The target is a bacterial biotin/lipoyl-binding protein.

Target sequence: MLYKIKIGDEKFEVEVGEVKEGLAGVTVNGEAYTVEVENYNSIFAPAAISLSTAATLLQASGSSSIVAPIPGIILDVPVQVGEKVEAGQTVVILEAMKMENNLVSSIDGIVREIRVQKGAHVKTGDLILIID

Starting minibinder: SNNAMKYLRKMIRMLVNLEAMIRLATGKVNGSLTVEVEIKTEKDLEKAAKKVGKEVAKKNGAEQILPFYMPIVKRILNQ

This is the structural model for those sequences.
């Protein structure tokens, strides 16, 4: 899409292109750039839609499970058991298909359990951590 | 202008994620749409990103992605 962005007195015309292998082609005032996608849900949006229905039910119960949506390697777990987290806070970074994927908490809560560590290999559906 | 480039980079990162989420949710982004954004201060950057996110998601029939987009906005702004 085209975005007309005004910052102070400066104007920018930004066109965002398609994402290929985690990189987006972006044009700013006619000049081409490559921007890395932050990857939070670029892979998970269809699963997030299906999980959104199930997650609504789980959020009503007051707990949330973070599972591996695809096979990959855990790059980092920037939280600890007993730590308070907010909805949208990154709790796991997963490398999959040569892209970094930030897995975030869907709820405010406390990290109850962590089943993985940095360098672990995970498969689709593997439980990574629990927040409640 | 150094501040303008800082805000622009953050906004671009958010827009790229927004469009990626919409493509995964609906299969495409409506390339004929144009959205206007004004940013005066760093505090306006969050407001602008939220407003753009809601407008673009609504116009693409993808409002269900907004709960997943908003956390990314906060993360990018806190970097």
């Amino acid at each position: 899409m085209l975005y007309k962005i005004k910052i102070g007195d400066e104007k920018f015309e930004v066109e965002v292109g398609e994402v290929k292998e985690g990189l987006a082609g972006v044009t700013v005032n006619g000049e081409a750039y490559t921007v890395e996608v932050e990857n939070y849900n670029s892979i998970f949006a269809p699963a997030a839609i299906s999980l959104s229905t199930a997650a609504t039910l789980l959020q009503a119960s007051g707990s949330s499970s973070i599972v591996a949506p695809i096979p990959g390697i855990i790059l980092d777990v920037p939280v600890q058991v007993g730590e308070k987290v907010e909805a949208g806070q990154t709790v796991v970074i997963l490398e999959a298909m040569k892209m970094e994927n930030n897995l975030v908490s869907s709820i405010d809560g406390i990290v109850r359990e962590i089943r993985v560590q940095k360098g672990a290999h995970v498969k689709t559906g593997d439980l990574i951590l629990i927040i409640d | 202008s150094n501040n303008a480039m800082k805000y622009l980079r953050k906004m671009i990162r958010m827009l790229v994620n927004l469009e990626a989420m919409i493509r995964l949710a609906t299969g495409k982004v409506n390339g004929s749409l144009t959205v206007e954004v004004e940013i005066k201060t760093e505090k306006d950057l969050e407001k602008a990103a939220k407003k753009v996110g809601k407008e673009v998601a609504k116009k693409n029939g993808a409002e269900q992605i907004l709960p997943f987009y908003m956390p990314i906005v906060k993360r990018i702004l806190n970097q």

Every structure and outcome here was predicted by computer, and none was measured in a laboratory.

## Mutant 1: V35I and V56W

The binder's strand residue V35 made backbone hydrogen bonds with target L2 and K4 and lay against Y3, while V56, in helix 2, touched target M1. Together, the substitutions made for a worse predicted binder.

Both new side chains kept their partners, but the backbone bond to L2 disappeared, as did the bond from binder E19 to target M1. Extra bulk may have pried this edge apart, though neither substitution could be blamed alone.

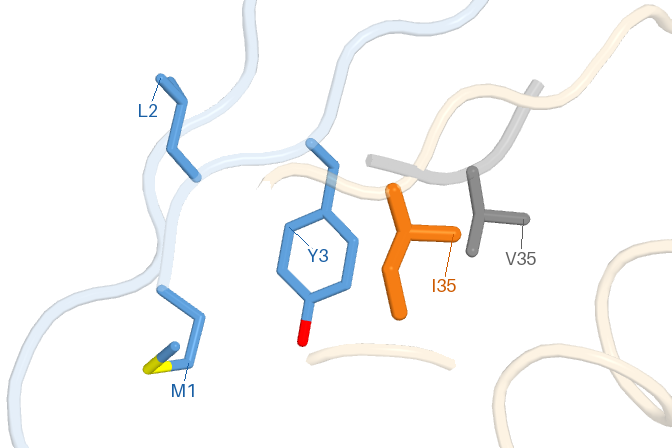
V35I near target M1, L2 and Y3, with the old side chain gray, the new one orange and target residues blue. Only one of the repeated predictions is pictured each time, with dashes for its possible hydrogen bonds; the text follows the consensus of the predictions, so the two can differ.

## Mutant 2: L33E

Binder L33, in a loop, rested against target M1. With glutamate there, modelled binding held about steady.

The binder shifted, and E33 only grazed target M1 and L2. The leucine's hydrophobic contact was apparently dispensable, but the starting sequence remained the working design.

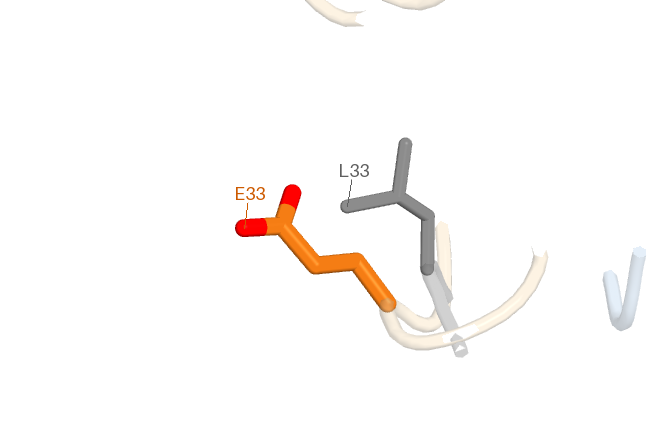
L33E, with the old binder laid onto the new pose and no target residue near enough to draw.

## Mutant 3: M21I and I76L

Binder M21, in helix 1, had no consistent target partner, and I76, in helix 3, touched target E38. The predicted effect of this pair was inconsequential.

I21 reached target I43, and L76 stayed against E38. Both swaps preserved hydrophobic character, which may explain the tolerance. Neither was kept.

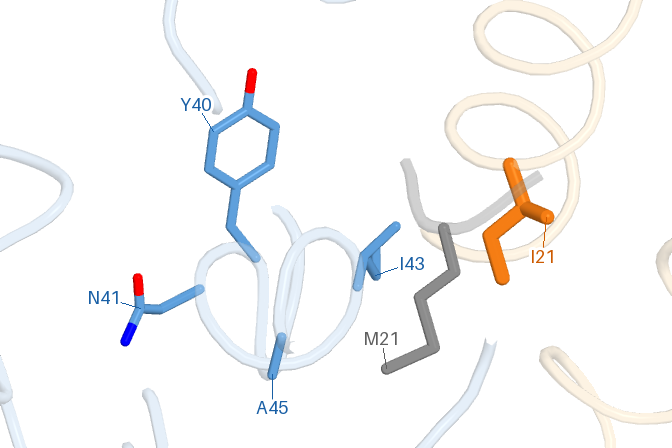
M21I beside target Y40, N41, I43 and A45.

## Mutant 4: E36Q

E36, on the binder's strand, lay against target K4. Carrying E36Q, the binder improved in predicted binding and became the working design.

Q36 only brushed K4, and binder V16 lost contact with target V37, so the contacts did not explain the gain. The glutamate had formed no salt bridge with the lysine, and shedding its charge may have suited a target that is acidic overall.

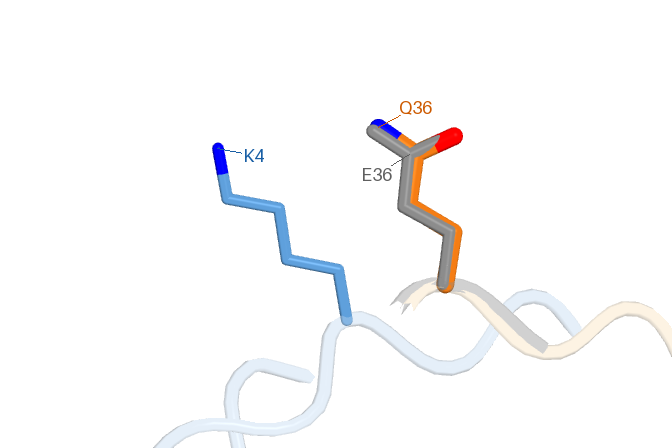
E36Q beside target K4, with the old binder laid onto the new pose.

## Mutant 5: L8F and F68L

Binder L8, in helix 1, sat against target I7 and F12, while F68, in helix 3, touched target P69. These substitutions gave a binder expected to be weaker than the working design.

The binder moved: F8 traded target I7 for V14 and V28, and L68 added target F44. Despite new contacts elsewhere, binder S1, A4 and M5 lost their hold on target E10, I7 and F12. The larger ring may have displaced the start of helix 1, although this pair alone could not establish that.

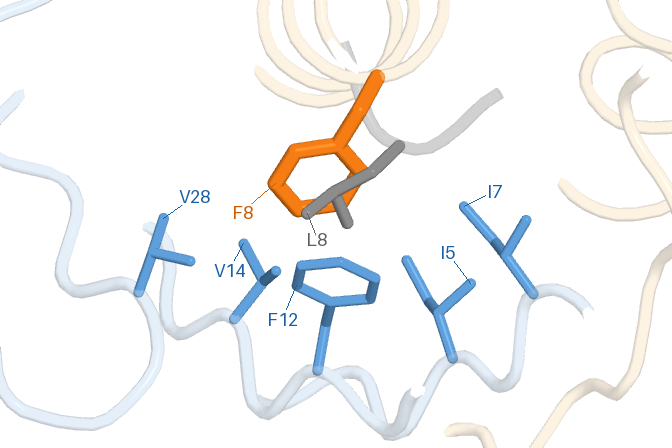
L8F among target I5, I7, F12, V14 and V28.

## Mutant 6: F68L

Here the binder's F68, which touched target P69, was replaced on its own. Binding was essentially unchanged in the model, and the working design stayed.

L68 had no lasting target contact, so the phenylalanine's contact apparently contributed little. This also pointed to L8F as the likelier cause of the previous loss.

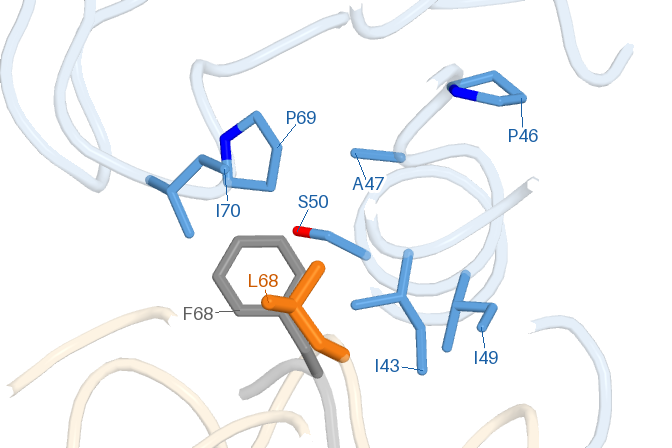
F68L near target I43, P46, P69 and I70.

## Mutant 7: F68I

Isoleucine next replaced the same binder ring beside target P69. The computed effect was again negligible, and the substitution was not retained.

I68 scarcely reached P69. Binder V16 and E19 gained contacts with target V37 and M1, while binder L24 left target I43. Neither aliphatic replacement seemed to offer an advantage over phenylalanine.

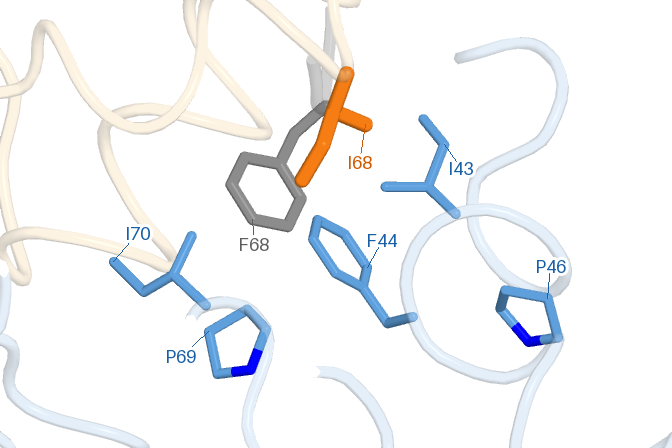
F68I near target I43, F44, P46, P69 and I70.

## Mutant 8: E19T and L24V

In helix 1, binder E19 hydrogen-bonded to the target's M1 backbone and to Y3, and lay against target Y3 and V16. Binder L24 touched target I43 and F44. With both replaced, predicted binding fell below that of the working design.

T19 kept the bond to Y3 but lost the one to M1, while V24 met target F44, I70 and M97. Threonine was plausibly too short to bridge both polar partners, but its effect could not be separated from that of L24V.

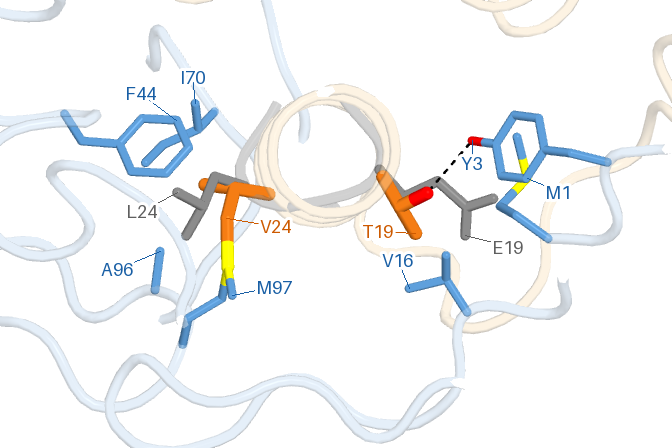
L24V and E19T with target M1, Y3, V16, F44, I70 and M97, the old binder laid onto the new pose.

## Mutant 9: E38Q and F68Y

The binder's strand residue E38 lay against target K6, and its F68 against target P69. The pair made for a better predicted binder and was carried into the working design.

Q38 only skimmed target K6 and G8, while Y68 touched both F44 and P69. Binder M21 and I65 also gained contact with F44, and binder V16 regained target V37. Fuller packing around F44 could have helped, as could removing another negative charge, so the credit remained with the pair.

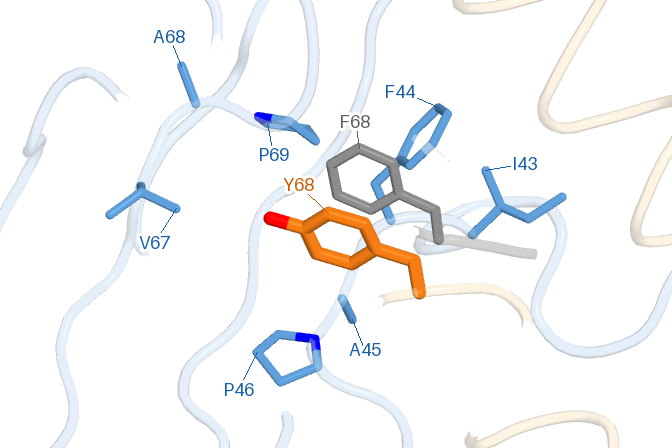
F68Y near target I43, F44, P46, A68 and P69.

## Mutant 10: V16Q and I39Y

Binder V16, in helix 1, nestled among target V16, A24, V35 and V37. Binder I39 touched target I7 and made backbone hydrogen bonds with K6 and G8. After these substitutions, modelled binding dropped sharply.

The mutant could not be placed reliably, leaving no new contacts to interpret. A polar amide in a hydrophobic patch is usually costly, and a tyrosine might have crowded the paired strands. Either could have been responsible.

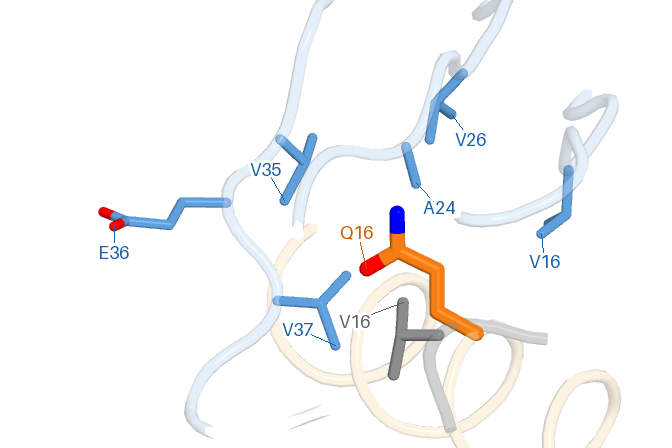
V16Q among target V16, A24, V26, V35 and V37.

## Mutant 11: N17Q and S32K

Binder N17, in helix 1, only just reached target V37, E38 and I43, and the loop residue S32 had no regular partner. The predicted effect was beneficial, and this mutant became the working design.

Q17 settled against V37 and E38 and hydrogen-bonded to the E38 backbone, although binder I12 and I76 lost contact with target V35 and E38. Glutamine's extra methylene probably brought its amide within reach. K32 made no lasting contact, but its charge might also have contributed.

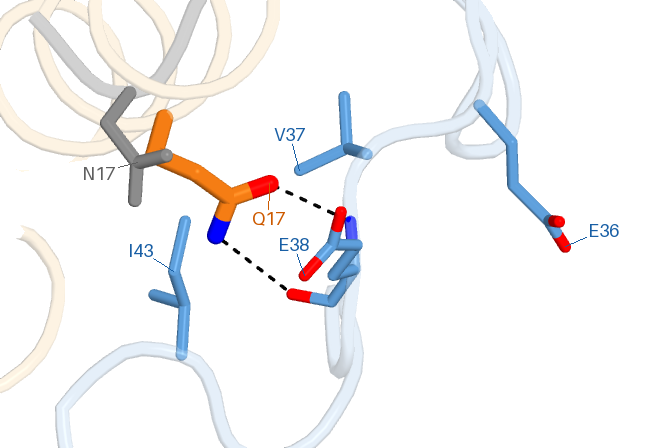
N17Q beside target E36, V37, E38 and I43.

## Mutant 12: I12R

Binder I12, in helix 1, sat against target V14 and V26. Carrying arginine there, the binder was severely impaired in predicted binding.

No dependable arrangement of the complex emerged. A long, charged side chain would have to give up its surrounding water to enter this nonpolar patch, and the valines could offer nothing to compensate.

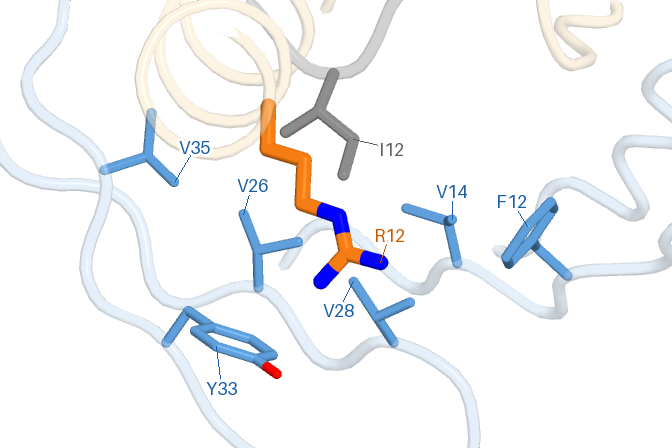
I12R near target F12, V14, V26, V28, Y33 and V35, with the mutant laid onto the earlier design's pose.

## Mutant 13: R13K

Binder R13, in helix 1, formed a salt bridge with target E38. Lysine left the binder about equal to the working design in the prediction and was not adopted.

K13 made only glancing contact with E38, while binder A20 picked up target Y40. The salt bridge itself seemed inessential, perhaps because it was exposed to water or because a nearby positive charge sufficed.

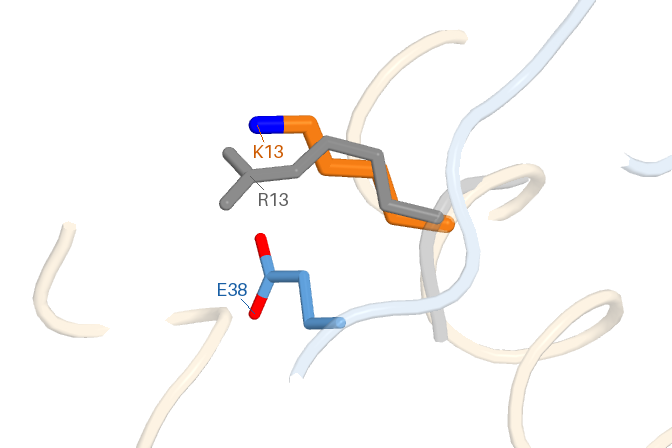
R13K beside target E38.

## Mutant 14: E19F and I39D

Binder E19 held its hydrogen bonds to target M1 and Y3, while I39 paired with target K6 and G8 and touched I7. With these substitutions, computed binding fell steeply.

The model gave no trustworthy placement. Phenylalanine cannot make the glutamate's side-chain hydrogen bonds, and aspartate is both a poor strand former and a poor partner for I7. Both were plausible liabilities.

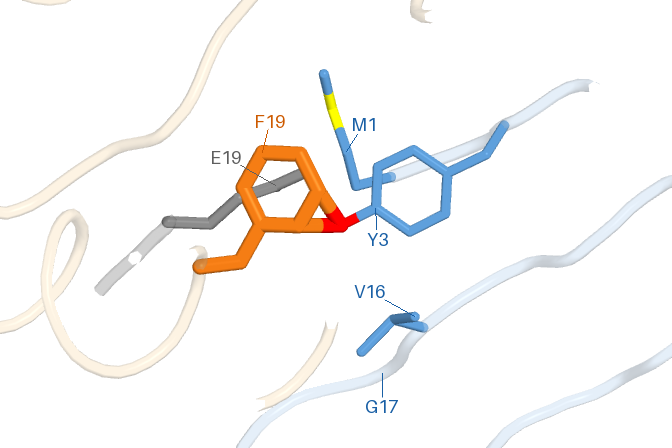
E19F near target M1, Y3, V16 and G17.

## Mutant 15: Q17I

Binder Q17 lay against target V37 and E38 and hydrogen-bonded to the E38 backbone. The predicted effect of isoleucine was strongly detrimental.

I17 touched target V37 and Y40 but could not form that bond. The binder shifted, its R13 lost the salt bridge to E38, and its V16 left target V35. New hydrophobic contacts elsewhere did not compensate, suggesting that the amide had helped hold helix 1 in position.

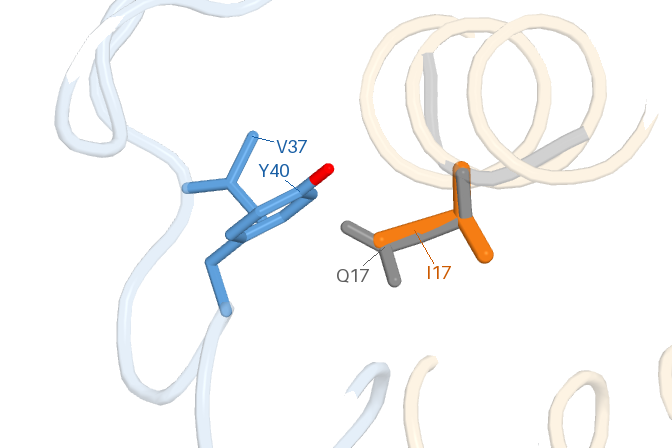
Q17I beside target V37 and Y40, with the old binder laid onto the new pose.

## Mutant 16: E19A and I72L

Binder E19 again began with its bonds to target M1 and Y3, while I72, in helix 3, only brushed target I43. The mutant was expected to bind less well than the working design.

A19 lost both hydrogen bonds and merely grazed target V16 and V19, and L72 had no persistent partner. A new salt bridge from binder R23 to target E18 did not make up the difference. Since I72 had touched so little, losing the glutamate was the likelier cause.

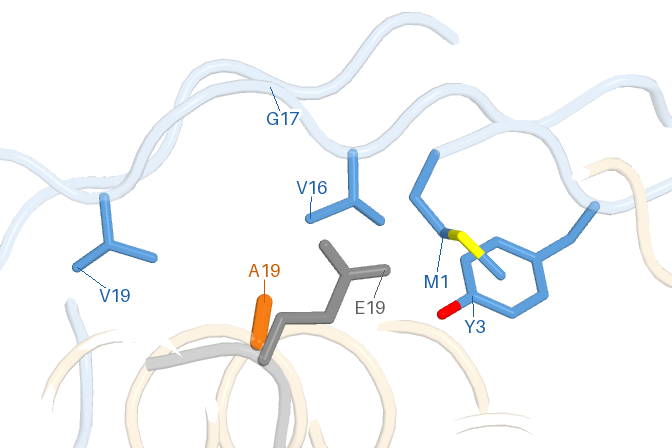
E19A near target M1, Y3, V16, G17 and V19.

## Mutant 17: M21L and V56L

Binder M21 now rested against target I43 and F44, and binder V56 against target M1. The two leucines made for a far worse predicted binder.

Each kept its predecessor's partners, but binder L33 lost its backbone bond to target L2, and binder T34 and V35 lost contact with L2 and M1. As in mutant 1, a larger residue at 56 coincided with loosening at this edge. Crowding was plausible, though position 56 was never changed alone.

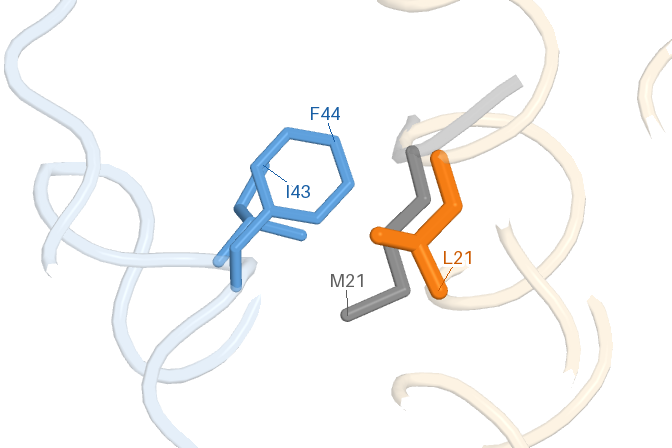
M21L beside target I43 and F44.

## What the predictions favored

The best design was mutant 11, carrying N17Q, S32K, E36Q, E38Q and F68Y. It had a confidently modelled interface and was predicted to bind far better than the starting design.

Final sequence: SNNAMKYLRKMIRMLVQLEAMIRLATGKVNGKLTVQVQIKTEKDLEKAAKKVGKEVAKKNGAEQILPYYMPIVKRILNQ

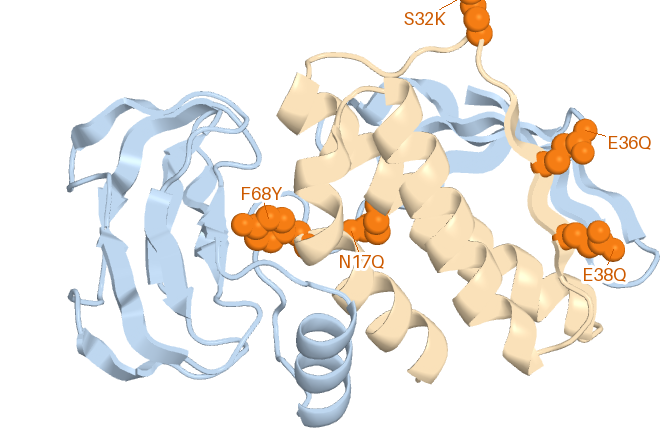
The final complex, with the target pale blue, the binder pale orange and side chains that differ from the start shown as orange spheres.

The predictions favored a binder whose residues 33 to 39 paired backbone to backbone with target L2 through G8. Alongside, helix 1 laid aliphatic side chains at positions 8, 12 and 16 over the target's hydrophobic surface, including I7, F12, V14, V26 and V35. Polar anchors flanked that surface: binder Q17 reached the target's E38 backbone, and binder E19 reached target M1 and Y3.

Glutamine was preferred to glutamate at binder position 36. It also appeared at 38 in a favorable pair with Y68, which joined binder M21, L24 and I65 around target F44. Binder positions 13, 33 and 68 tolerated the replacements tried.

The clearest things to avoid were arginine at binder position 12 and isoleucine in place of the amide at 17. Evidence from paired substitutions also argued, less firmly, against a polar residue at 16, a ring at 8, extra bulk at 35 or 56, and replacing E19 or I39.